Side-chain replacements in a minibinder against S-adenosylmethionine decarboxylase

The target is S-adenosylmethionine decarboxylase from a candidate-phylum bacterium.

Target sequence: MKITTVSFLFSEGEHDLLNDKQAVHDLLHDIVKVANLTPLDYSVHAFEPQGLSATLILSESHIALHTWPEDGTGYVLLSSCMQPDENFIPAASDLIQKAFRASVNTAKELV

Starting binder: SDEEEEEIRETMQSLLERMEETDDEEEAEEIFEEALQLLSEVLSNPDLPQEFRAEIREQFLQIMEAYEAQ

Modelled complex:
Amino acid sequence: MKITTVSFLFSEGEHDLLNDKQAVHDLLHDIVKVANLTPLDYSVHAFEPQGLSATLILSESHIALHTWPEDGTGYVLLSSCMQPDENFIPAASDLIQKAFRASVNTAKELV
Amino acid sequence: SDEEEEEIRETMQSLLERMEETDDEEEAEEIFEEALQLLSEVLSNPDLPQEFRAEIREQFLQIMEAYEAQ
């Protein structure tokens, strides 16, 4: 089974949104919905003094998010058994930008 | 385990050194992607102690700073 990984690097995000557990939770579930994948288990960890790491486990896949509110940056990584279609990357990028008021600087499939 | 943690520390340090030494933009991007994948595996692994995961997150920031300096 082939695993395809897609990464998104974003910047200029709002500090409070990047440290907001509900915003992160909702974003990950929205991305998974766009990918037409089924969420199984969600976890989040808050670092001191700030920053979140969240994982949403999917059937044979996962999506992870990490934020650095002090820099306005973050990263989303989706590892999945399906190939991303041409609409997924723009749609997920829009969701990230909306959720954090951020700019997605890099969005690409990793080899 | 302590051995697994030390291997991860050594890998992250090696990636930082490679990032600081490279002047090839394509290689720098490849190094950054490797570091980010390792970070994601570490941060998502509940069997690793939270203090260690926080430590690796801090190491990654050094790599990110070096990458941005490219």

All structures and binding effects here are predictions from scoring modelled interfaces, not measurements.

The first mutant replaces binder Q with E at position 50, L with K at 61 and M with R at 64. Scored against the target, it shows a large predicted gain in affinity. The starting binder has no reliable placement, but now E50 rests on target H45, K61 lies against target W68 and pairs with E70, and R64 reaches target D71 and T73. Positive charges plausibly suit this acidic loop, though the replacements share the credit. This becomes the working design, the base for each mutant until one outperforms it.

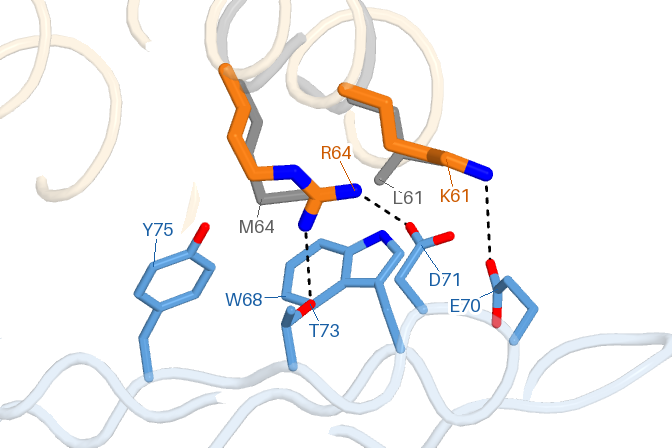
L to K at position 61 and M to R at 64 near target W68, E70 and D71, with old side chains gray, new ones orange and target residues blue. In every panel, a dashed line is a polar contact in that particular model; the description keeps to bonds found in a majority of the models.

F to M at position 60 improves predicted binding and is kept. Both side chains lie against target W68 and Y75, so flexible methionine may simply fit these rings better. Binder R57 also gains hydrogen bonds to the target, while R64 loses one.

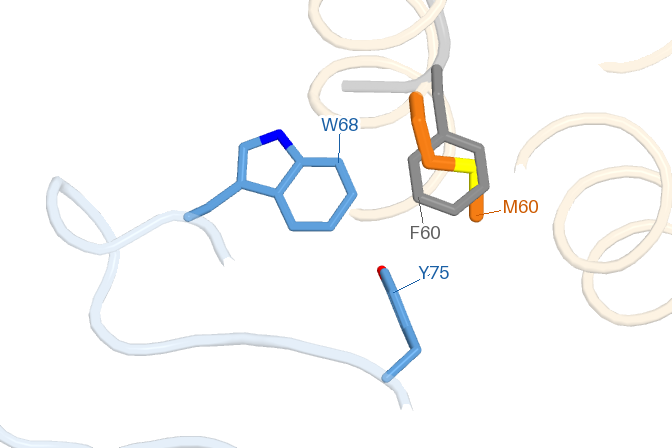
F to M at position 60, beside target W68 and Y75.

Next come L to N at position 36, A to V at 54, R to E at 57 and E to V at 58. In this model, they leave the binder much worse at binding. The pose shifts, V54 loses target F47, and E57 gives up arginine's salt bridge to target E70 and its hydrogen bonds to the Q50 and T67 backbone. The charge reversal is a likely contributor.

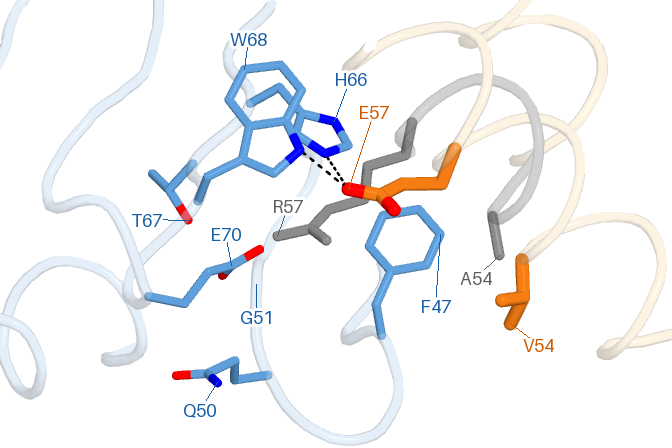
R to E at position 57 and A to V at 54, near target F47, T67, W68 and E70.

For L to N at position 36 with K to H at 61, the predicted change in binding is a large decrease. No dependable pose remains. Leucine had covered target Y75 and L77, and lysine had paired with target E70, which shorter, mostly neutral histidine is unlikely to match. Either loss could matter.

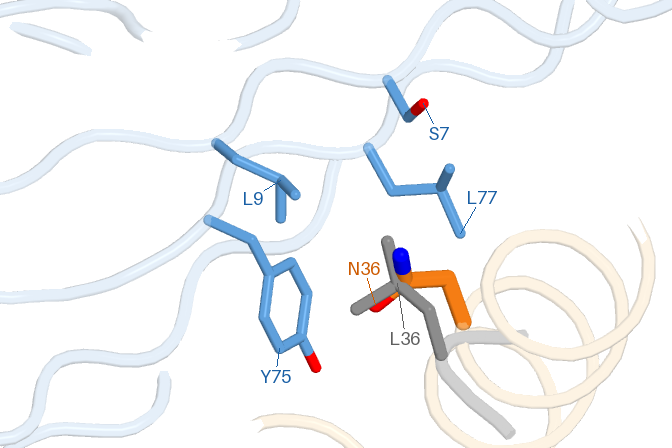
L to N at position 36, near target L9, Y75 and L77.

In a word, the prediction for L to A at position 36 with R to H at 57 is better, and both are kept. A36 still touches target Y75. H57 forgoes the salt bridge but stays against target F47 and W68, hydrogen bonding to W68 and the T67 backbone. A compact polar ring seems to suit this spot. Binder E25, E26 and E29 also gain contacts with target K108, V111 and L110, respectively.

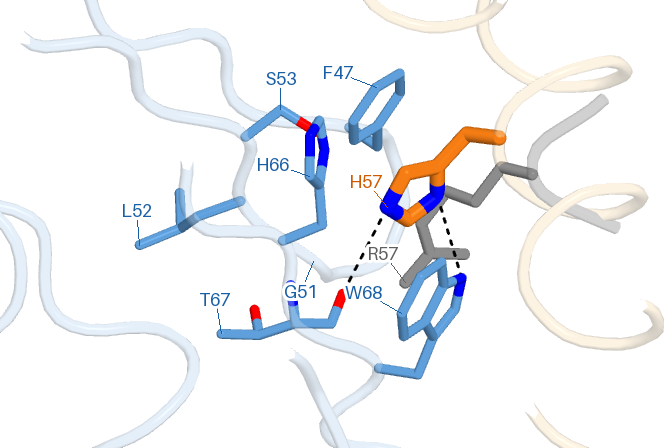
R to H at position 57, among target F47, H66, T67 and W68.

With L to H at position 39, A to Y at 54 and K to M at 61, predicted affinity falls far below the working design's. M61 still touches target W68 but cannot form salt bridges with E70 and D71. H39 and Y54 add hydrogen bonds, yet the pose moves and the contacts just gained near the target's C-terminus are lost.

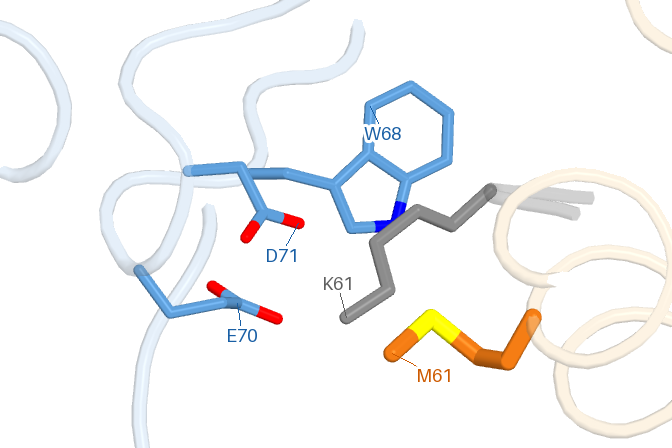
K to M at position 61, near target W68, E70 and D71.

The mutant with E to L at position 29, H to Y at 57, K to I at 61 and Y to W at 67 scores a large loss in predicted affinity. It has no credible pose to inspect. It removes salt-bridge partners for target K108, E70 and D71 and enlarges the ring at binder position 57, so several causes are possible.

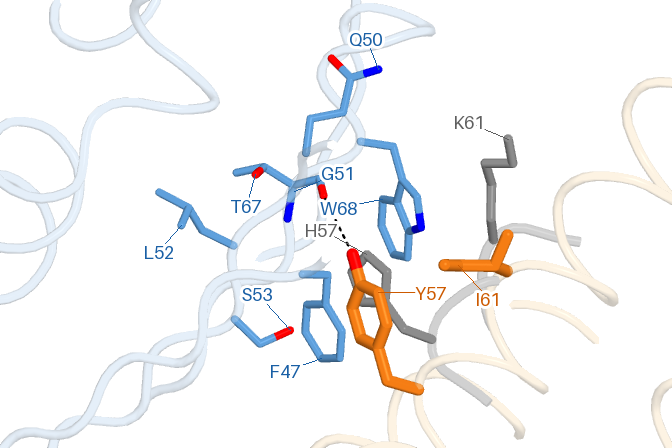
H to Y at position 57 and K to I at 61, near target F47, T67 and W68.

Together, A to S at position 36, A to Q at 54, Q to L at 59 and R to M at 64 have little effect on predicted binding and are not adopted. S36 hydrogen bonds to target Y75, and Q54 to the target E48 backbone, while L59 makes no lasting contact. M64 keeps part of arginine's packing but loses its bonds to the target F10 and G74 backbone. Gains and losses may cancel.

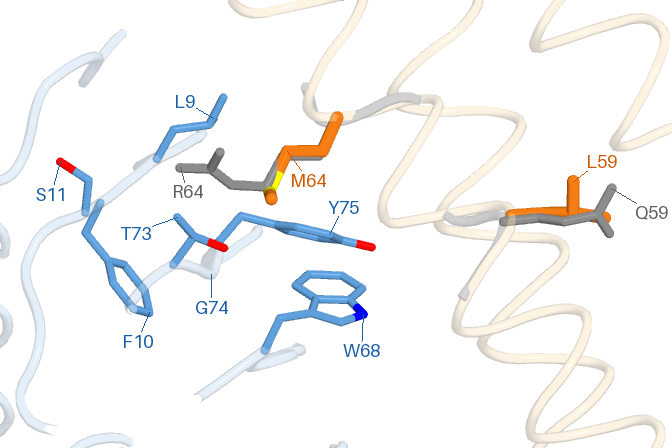
R to M at position 64 and Q to L at 59, with target F10, W68, G74 and Y75.

H to I at position 57, on its own, appears in the model to leave the binder far worse at binding. Isoleucine still touches target F47 and W68, but histidine's hydrogen bonds vanish, and binder E50 and A54 lose contacts too. This suggests that hydrophobic packing alone is not enough here.

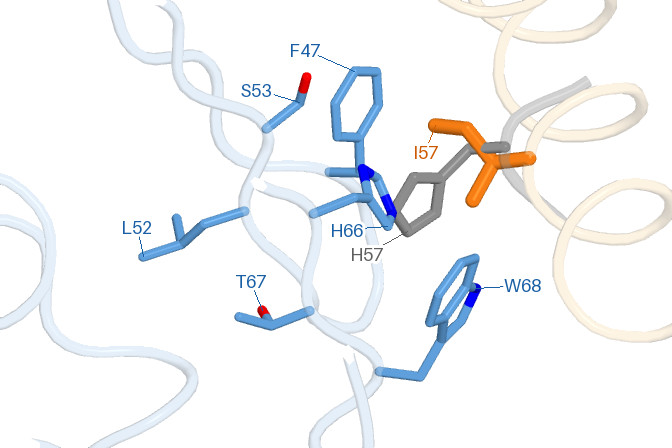
H to I at position 57, near target F47, H66, T67 and W68.

The computed change for L to T at position 39, L to Q at 43 and H to W at 57 is a decrease in binding. T39 only grazes target H66, while Q43 keeps target F47. W57 sits against target F47 and W68 without histidine's hydrogen bonds, and new bonds elsewhere apparently do not compensate.

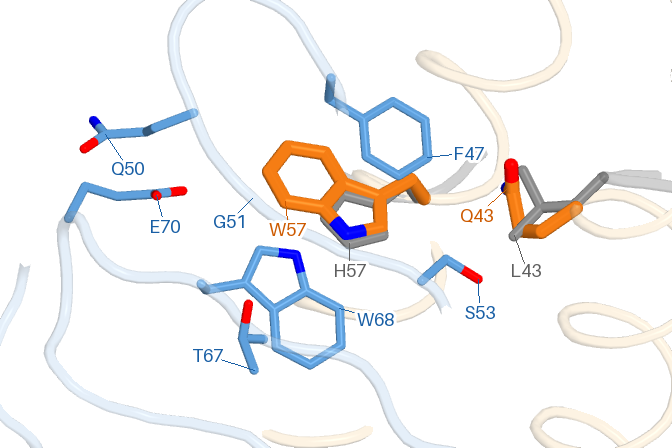
H to W at position 57 and L to Q at 43, near target F47, S53, T67 and W68.

The predicted verdict on S to D at position 40, R to K at 53, A to K at 54 and E to A at 68 is better, and all are carried forward. D40 hydrogen bonds to target H66, where serine had no stable contact. K54 keeps target F47 and reaches the E48 backbone. Binder positions 53 and 68 hardly meet the target, so the new bonds are the likelier explanation.

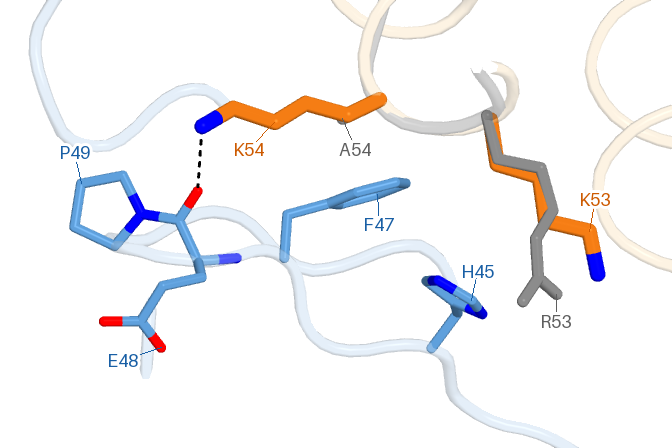
A to K at position 54 and R to K at 53, beside target H45, F47 and E48.

After F to W at position 32, K to E at 53, H to F at 57 and Y to Q at 67, expected affinity is greatly diminished. The model cannot place this mutant with confidence. Phenylalanine lacks the polar ring atoms of H57, and tryptophan may crowd the site F32 filled against target L9, Y75 and L77.

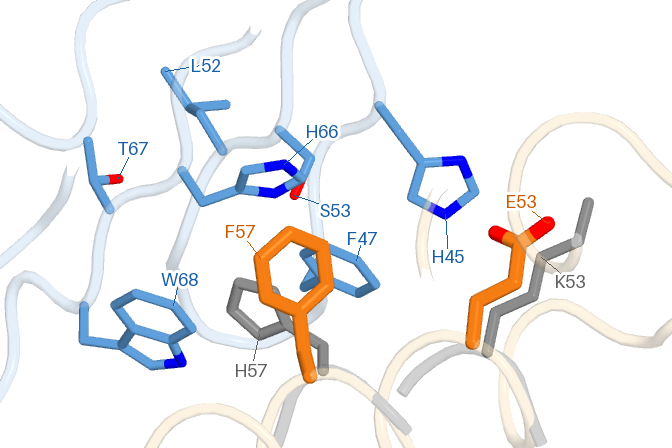
H to F at position 57 and K to E at 53, laid onto the earlier design's pose near target H45, F47 and W68.

Scored against the target, F to E at position 32, R to K at 64 and E to K at 65 give a large predicted loss. E32 retains target L9 but loses Y75 and L77, probably because a carboxylate suits this hydrophobic patch poorly. K64 keeps only target W68 and T73 from arginine's broad footprint. K65 removes a like-charge pairing with target D71, without rescuing the mutant.

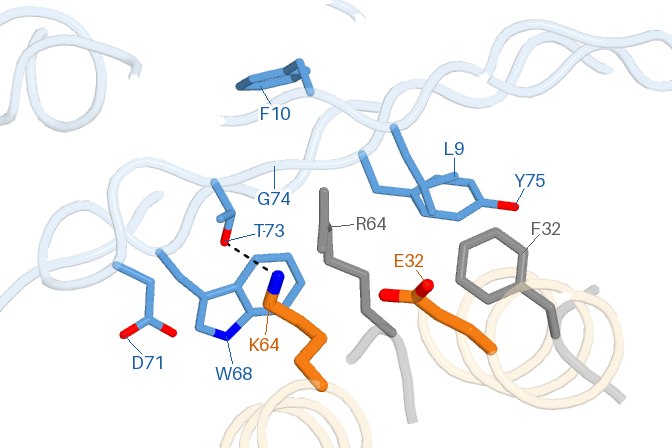
R to K at position 64 and F to E at 32, near target L9, W68, T73 and Y75.

K to E at position 54, E to K at 58, K to D at 61 and E to D at 65 sharply weaken predicted binding. The pose shifts, and E54 lets go of target F47 and E48. D61 hydrogen bonds to target W68 but forfeits the salt bridges to E70 and D71, which likely repel it. K58 finds no partner.

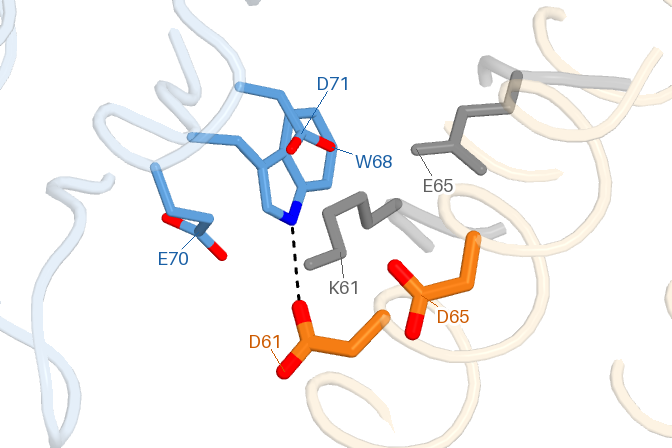
K to D at position 61 and E to D at 65, near target W68, E70 and D71.

In this model, K to R at position 53 with K to Q at 54 leaves binding about the same, so the working design stands. R53 remains peripheral, and Q54 reproduces lysine's contacts with target F47 and the E48 backbone. Position 54 seems to need reach and a hydrogen-bond donor more than a charge.

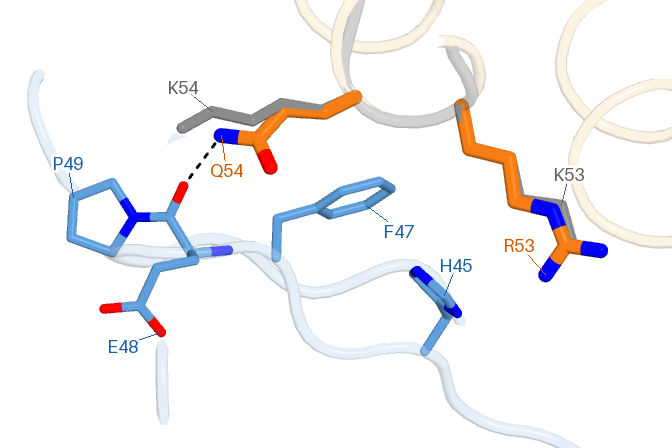
K to Q at position 54 and K to R at 53, beside target H45, F47 and E48.

For F to E at position 32, L to I at 39, L to I at 43 and A to P at 68, computed binding decreases steeply. The isoleucines keep the leucines' partners, but E32 trades target L9 and L77 for contacts that include hydrogen bonds to S7 and Y75. Binder R64 slips off target G74 and Y75. Lost hydrophobic packing may be responsible, and proline could also disturb the helix end.

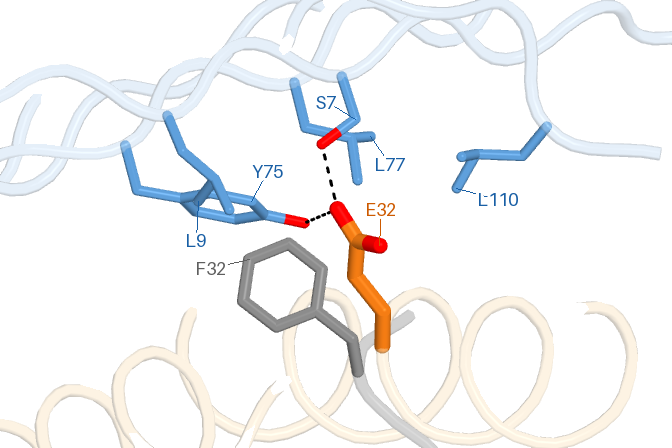
F to E at position 32, among target S7, L9, Y75 and L77.

The prediction for E to D at position 33, L to E at 39, R to F at 64 and A to Y at 68 is, in short, much worse. Shorter D33 loses target T5, and E39 puts a charge where leucine met target H66. F64 preserves arginine's packing but not its backbone hydrogen bonds. Y68 adds bonds to target S11 and N105, and the contacts do not single out a cause.

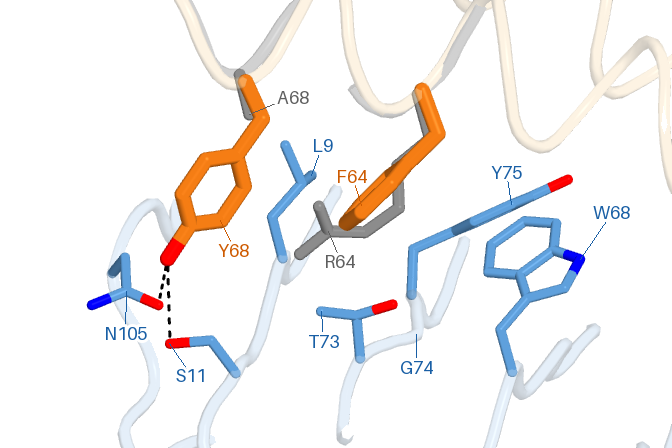
R to F at position 64 and A to Y at 68, near target L9, S11, W68 and N105.

The best design overall is the one that introduced D40, K53, K54 and A68. It has a confident modelled interface and is predicted to bind far better than the start.

Final binder: SDEEEEEIRETMQSLLERMEETDDEEEAEEIFEEAAQLLDEVLSNPDLPEEFKKEIHEQMKQIREAYAAQ

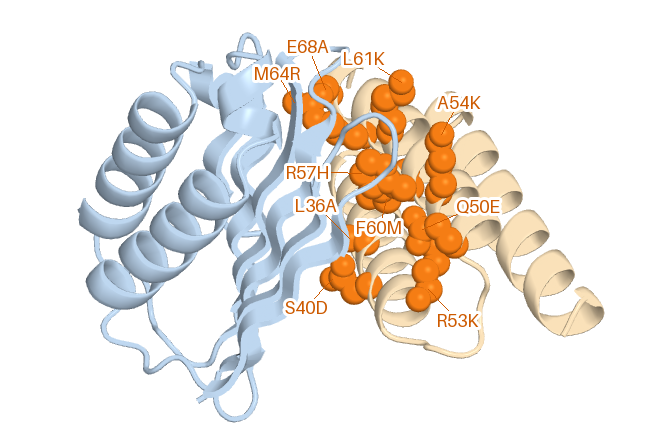
The whole final complex, with the target pale blue, the binder pale orange and side chains that differ from the start as orange spheres.

The predictions favor a binder whose second and third helices cover the target's strands with hydrophobic side chains and add well-placed polar contacts. The firmest evidence comes from single replacements: histidine at binder position 57, which both packs and hydrogen bonds near target F47, T67 and W68, and methionine at 60, against target W68 and Y75.

Grouped replacements support phenylalanine at binder position 32 over target L9, Y75 and L77, a small residue at 36, leucines at 39 and 43, and aspartate at 40 toward target H66. They favor lysine or glutamine at 54 and lysine at 61 beside target E70 and D71. Arginine serves well at 64, though methionine is tolerated in one combination. Binder E25 and E29 complement target K108.

The predictions argue against purely hydrophobic or larger aromatic residues at binder position 57, acids at 32, 54, 57 or 61, and giving up the positive charge at 61. Extra hydrogen bonds do not reliably make up for disturbing these contacts.